The target is a GIY-YIG nuclease family protein from Gemmatimonadota, possibly a single domain of it.

Target sequence: MNKRELVRAYKESARPMGIFRVHNTANGRSLVGRSVDLPSILNRMRTQLKFGGHPNRELQREWNALGPDVFAFEVLDTLTPPDDSPGYDPADDLRTLEAMWMERLEPFDERGYHKRPASP

Starting binder: SRLRELRRQFDAQLERAERRLAELLGPAAAAGSAEASERMRRYRRKLEQIFGRPMKREEEREQ

All structures and binding effects here are computed, not measured, and may be mistaken.

The first round takes the starting binder as its parent and combines Y43->S, I50->V and F51->Y in helix 2. Y43 hydrogen-bonds to target D93 and rests on T96 and L97, I50 lies against target W101 and R104, and F51 also meets R104. The replacements leave a much weaker predicted binder, with no reliable placement on the target. Trimming two side chains may hollow out the interface, though no single change can be blamed.

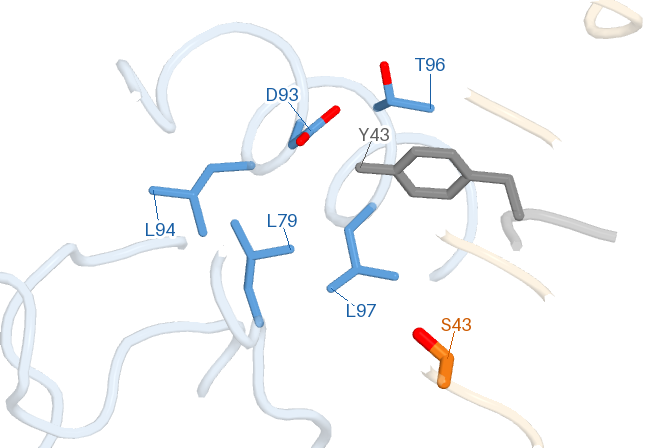
Y43->S overlaid on the parent's pose near target D93, T96 and L97, with the old side chain gray, the new one orange and target residues blue. The close-ups each come from a single predicted structure, whose polar contacts are dashed; the text counts only contacts that most of the models share.

Next comes A17->G in helix 1, where the alanine's methyl group touches target E103. The mutant should bind far less avidly than the parent. No dependable complex emerges. Glycine removes the contact and favors helix less, and either effect could matter.

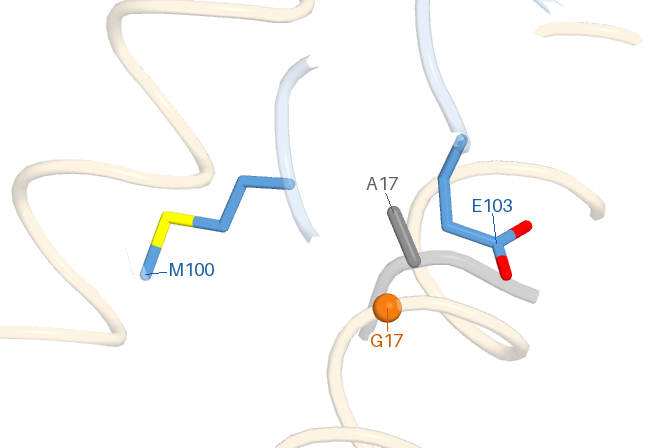
A17->G beside target M100 and E103.

A17->H puts a ring in place of that same methyl against target E103. Per the model, binding moves sharply downward, and the pose is again uncertain. Together with the glycine result, this suggests a site that needs some side chain but accommodates a bulky, polar ring poorly.

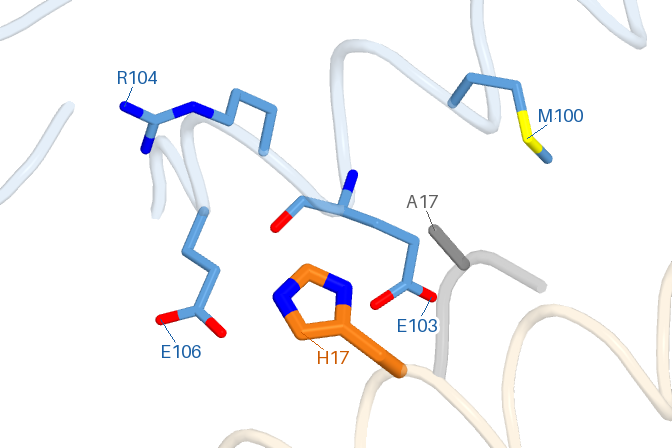
A17->H overlaid on the parent's pose near target M100, E103 and R104.

R39->V and R42->E replace helix 2 arginines that both form salt bridges with target D93. As far as predicted binding goes, the pair is strongly detrimental. The model cannot settle on a complex, plausibly because the aspartate loses its positive partners and gains a repelling neighbor.

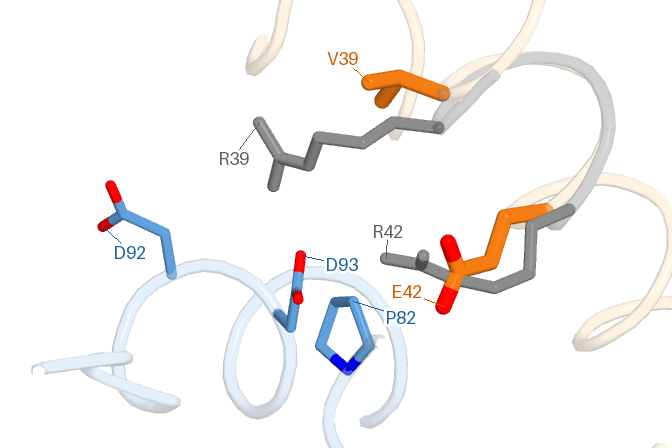
R39->V and R42->E overlaid on the parent's pose near target P82, D92 and D93.

The following round joins Q13->D, A17->F and K46->I. Q13 hydrogen-bonds to the target backbone at E103 and R104, and A17 touches E103. K46 pairs with target D77, bonds to the backbone of T78 and lies along L97. The result is a far weaker modelled binder without a trustworthy pose. Each change is suspect, since aspartate cannot donate glutamine's side-chain hydrogen bonds, phenylalanine may crowd its site, and isoleucine has no charge to offer.

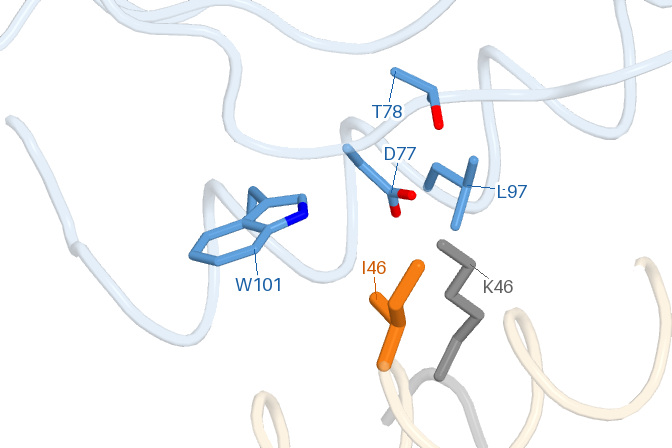
K46->I beside target D77, T78, L97 and W101.

A17->V, L24->Q and R42->E alter residues that meet target E103, T96 and D93, respectively. This mutant is expected to bind much less avidly than the parent, and its position is unresolved. The recurrence of R42->E casts suspicion on charge reversal beside target D93, without isolating it.

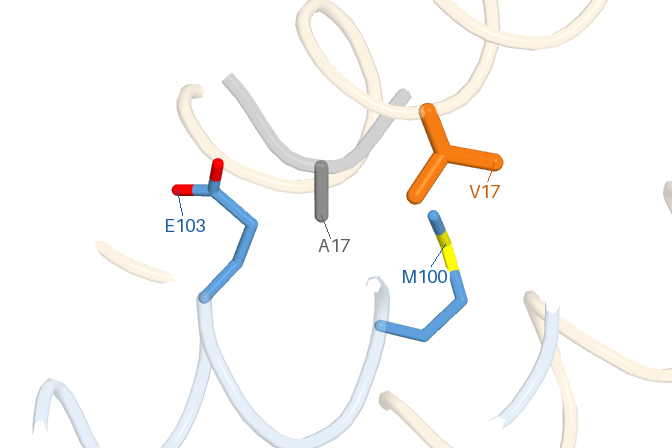
A17->V overlaid on the parent's pose near target M100 and E103.

A29->V changes a helix 1 residue that has no lasting contact with the target. Predicted binding moves steeply upward, and this design becomes the parent. The valine does not reach the target either. Elsewhere, binder R20 leaves target M100 for a salt bridge with E103, R16 settles against E103, and Y43 meets M100. A subtle adjustment of the binder's helices is conceivable, but contacts at position 29 do not explain the gain.

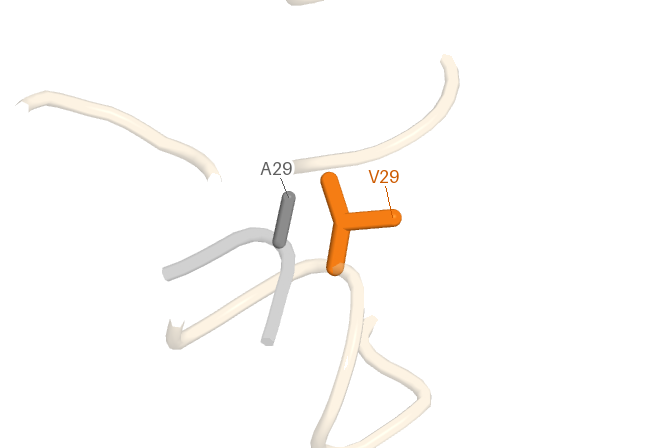
A29->V, with no target residue near enough to be drawn.

Q9->H and L47->A come together. Q9, in helix 1, has no regular partner, while L47, in helix 2, leans on target M100. For computed binding the pair is roughly neutral, and the parent stays. H9 grazes target E106, and A47 still reaches M100. Binder F51 now touches that methionine too, perhaps making up for the smaller side chain.

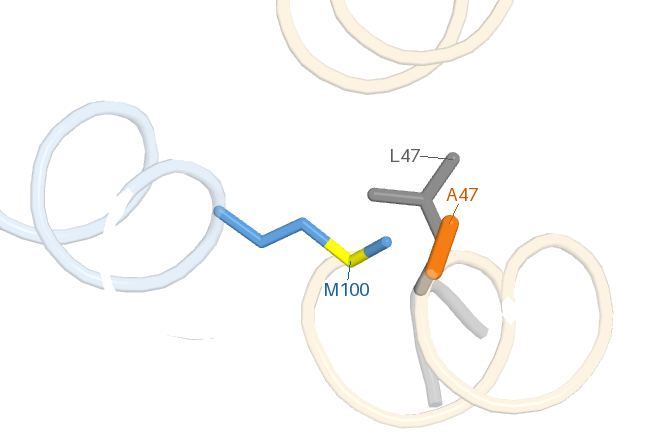
L47->A beside target M100.

The next round combines A17->V, L21->G and F51->Y. A17 touches target E103, L21 covers M100, and F51 lies against E103 and R104. These replacements leave a much weaker predicted binder, and one that docks differently. V17 now meets target L76 and W101, Y51 hydrogen-bonds to target R29 and E62, and G21 has no stable contact. Glycine may loosen helix 1, or the added hydroxyl may suit the original site poorly.

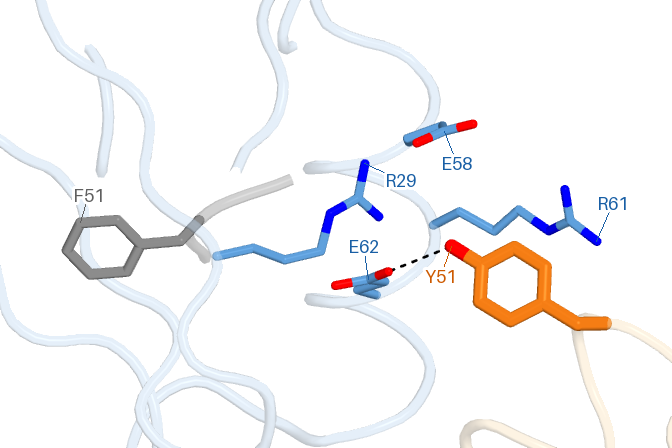
F51->Y near target R29, E58, R61 and E62, with the old binder overlaid on the new pose.

R39->A and Y43->F both concern target D93, which takes a salt bridge from R39 and a hydrogen bond from Y43. The tyrosine also covers target T96 and M100. The mutant should bind far less avidly than the parent, and no convincing pose is found. Since phenylalanine keeps the ring, the loss of polar bonds to the aspartate is the likely cause.

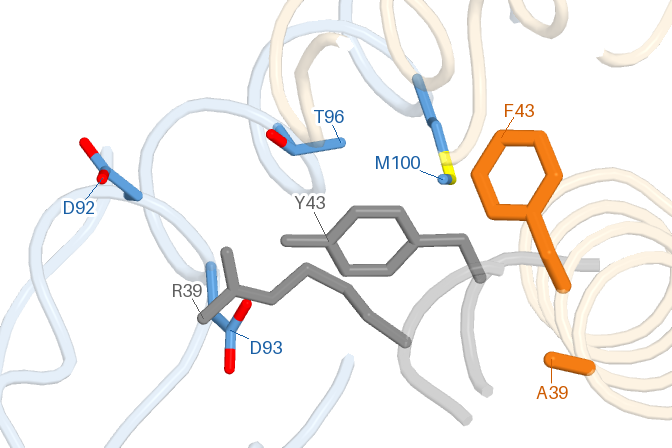
R39->A and Y43->F overlaid on the parent's pose near target D92, D93, T96 and M100.

Q9->H is now made alone, replacing the glutamine that lacks a regular partner. Per the model, binding moves neither up nor down to any clear degree, so the parent is retained. H9 hydrogen-bonds to target E106, while binder I50 loses a backbone hydrogen bond to target R104. A new bond at the edge of an interface may do little more than replace one to water.

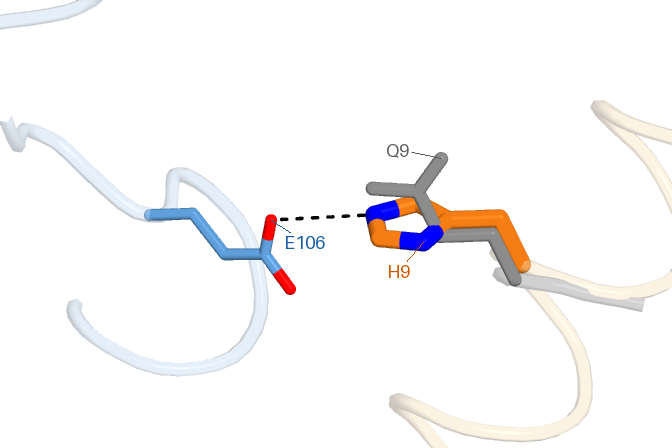
Q9->H beside target E106.

F10->I and L24->K both fall in helix 1, where F10 rests on target R104 and L24 only brushes T96. For predicted binding the pair is beneficial, and it is carried forward. I10 keeps the contact with R104, while K24 lies along T96 and forms a salt bridge with target D92. Binder R39 also pairs with D92 and Q13 gains a hydrogen bond to target E106, although L21 leaves target M100. Added positive charge near an acidic patch is an attractive explanation, but the two replacements are not tested separately.

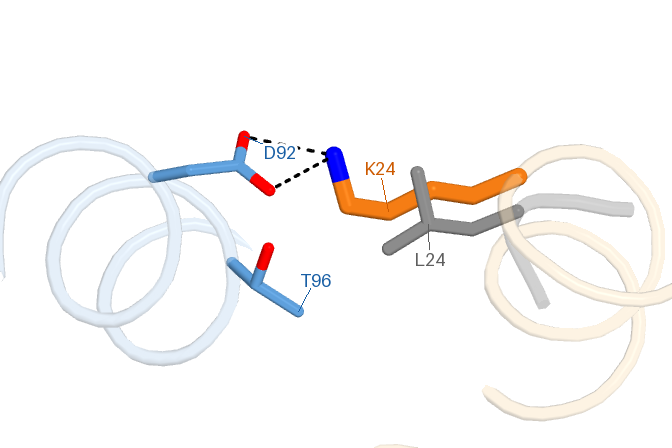
L24->K beside target D92 and T96.

R16->K, Y43->F and K46->L follow. R16 forms salt bridges with target E103 and E106, Y43 hydrogen-bonds to target D93, and K46 engages target D77 and T78. The changes leave a far weaker modelled binder that cannot be placed with confidence. Position 16 keeps its charge, so the loss of the hydroxyl at 43 and the amine at 46 seems the likelier trouble.

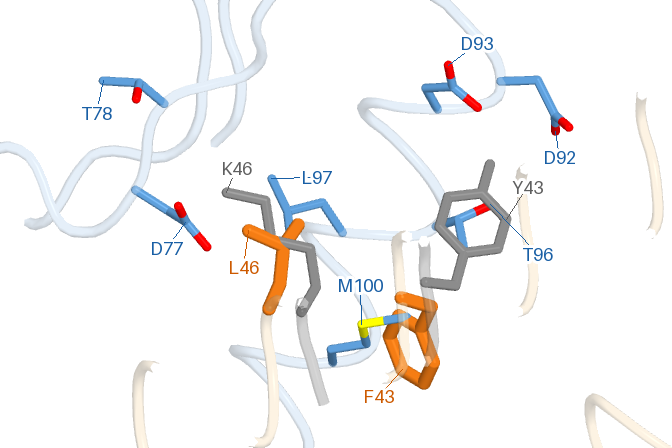
Y43->F and K46->L overlaid on the parent's pose near target D77, T78, D93 and L97.

Another round brings together Q9->H, A17->V and K24->R. In this parent, Q9 skims target R111, A17 makes only glancing contact with E103, and K24 pairs with D92 while lying on T96. The mutant should bind more avidly, and it becomes the parent. H9 hydrogen-bonds to target E106, V17 sits against E103, and R24 hydrogen-bonds to T96. Binder K46 gains contact with target M100, while salt bridges to target D92 and E106 lapse.

Valine may fill the space at 17 better than alanine, though the credit cannot be divided. Its presence here suggests that the earlier losses involving A17->V came from its companions or from the different parents.

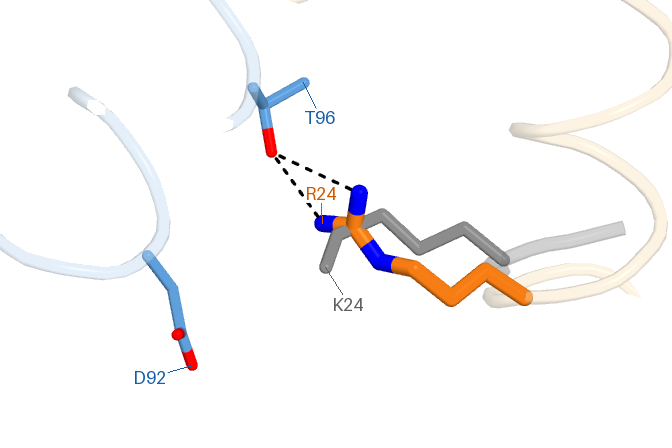
K24->R beside target D92 and T96.

R20->Y, Y43->V and K46->M replace the binder's polar partners of target E103, D93 and D77, respectively. Per the model, binding moves far downward, with no credible pose. Methionine can mimic lysine's hydrocarbon stem, but none of the new residues supplies a positive charge, and valine lacks tyrosine's reach. The acidic surface is probably left poorly matched.

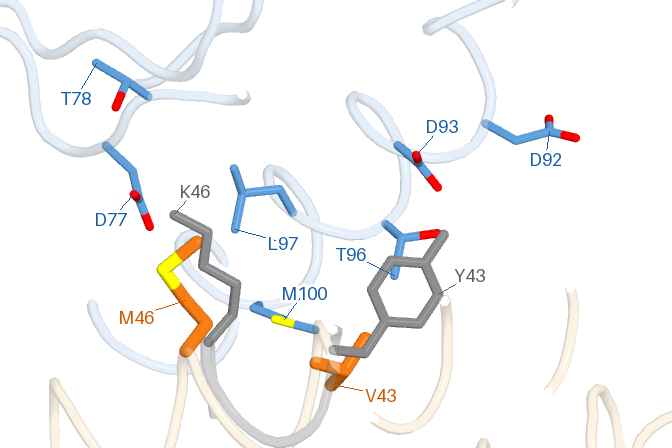
Y43->V and K46->M overlaid on the parent's pose near target D77, D93, L97 and M100.

I10->M exchanges the branched side chain resting on target R104 for a flexible one. As far as predicted binding goes, it is essentially neutral, and I10 stays. Methionine makes the same contact, as phenylalanine did earlier, suggesting that this site accepts nonpolar groups of varied shape.

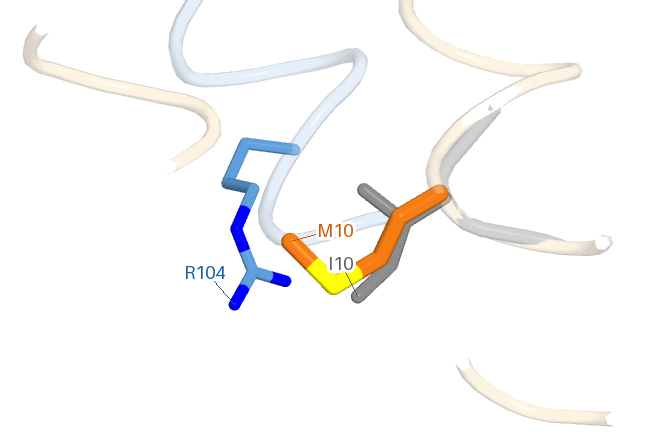
I10->M beside target R104.

R16->N shortens and neutralizes a residue that lies against target E103 and forms a salt bridge with it. The model finds an about equally good binder, and the parent is kept. N16 hydrogen-bonds to the same glutamate. The charge at 16 may be dispensable because binder R20 also pairs with E103.

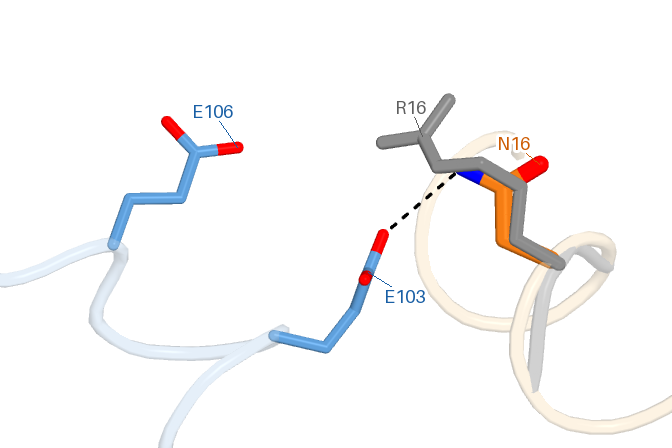
R16->N beside target E103 and E106.

Y43->E and I50->L return to helix 2. Y43 bonds to target D93 and covers T96 and M100, while I50 nestles among target M100, W101 and R104. The mutant is predicted to bind much less avidly than the parent, and no firm pose results. Swapping an aromatic hydrogen-bond donor for a negative charge beside an aspartate could account for this, which leaves the effect of leucine unknown.

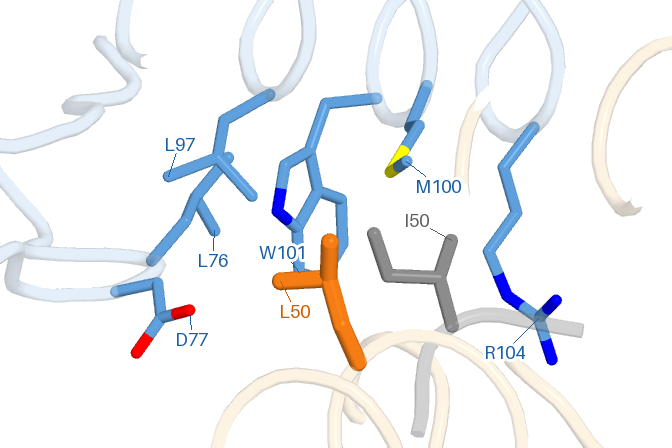
I50->L near target L97, M100, W101 and R104.

Q13->N is paired with R42->Y. Q13 hydrogen-bonds to target E106 and to the backbone at E103 and R104, and R42 forms a salt bridge with target D93. Computed binding moves downward, so neither is adopted. Of those hydrogen bonds, N13 keeps only the one to the E103 backbone. Y42 turns to target L79 and the backbone of T80. These new contacts apparently do not repay the shorter amide's lost reach and the missing salt bridge.

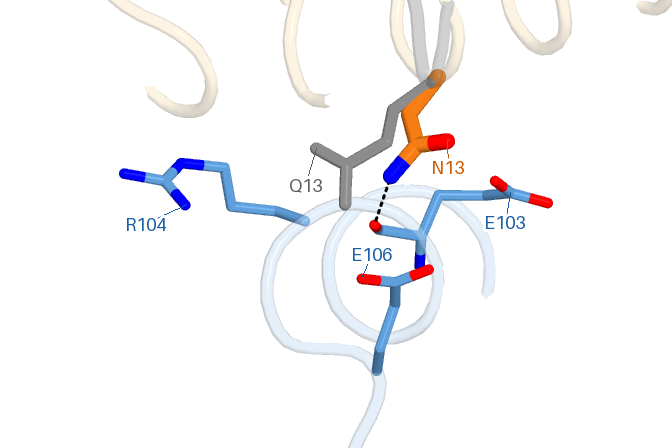
Q13->N beside target E103, R104 and E106.

The best design overall is the parent formed by Q9->H, A17->V and K24->R. Relative to the start it carries Q9->H, F10->I, A17->V, L24->R and A29->V, and it is predicted to bind far better, with a confidently modelled interface.

Final binder: SRLRELRRHIDAQLERVERRLAERLGPAVAAGSAEASERMRRYRRKLEQIFGRPMKREEEREQ

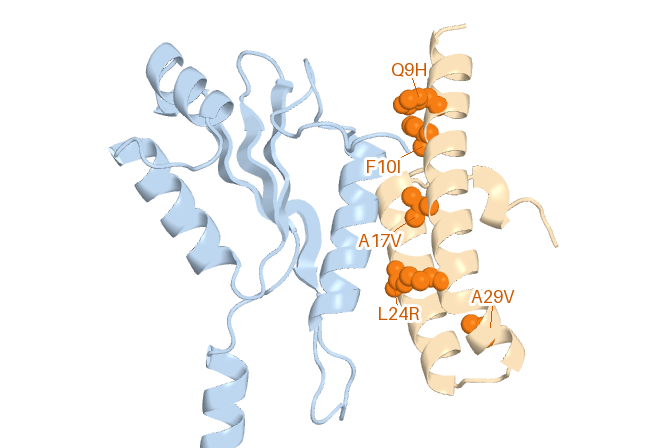
The whole final complex, with the target pale blue, the binder pale orange and side chains that differ from the start as orange spheres.

The predictions favor a binder that covers the nonpolar surface around target M100 and W101 and meets the surrounding acidic residues with positive charges and hydrogen-bond donors. On helix 2, that means R39, R42 and the hydroxyl of Y43 facing target D93, K46 reaching target D77 and T78, and nonpolar I50 and F51 against target M100 and R104. Every variant altering these binder positions fares worse in the model, although always with several replacements at once, so their individual importance remains an inference.

On helix 1, the predictions favor a long amide at 13 for the target backbone at E103 and R104, a compact nonpolar residue at 17, arginine at 20 for target E103, and a long basic side chain at 24 near target D92 and T96. Valine at 29 gives a large predicted gain without touching the target. Positions 9, 10, 16 and probably 47 allow more freedom. The changes to avoid are glycine or a bulky ring at 17, acidic side chains facing target D93, and the removal of the polar groups that serve target D77 and D93.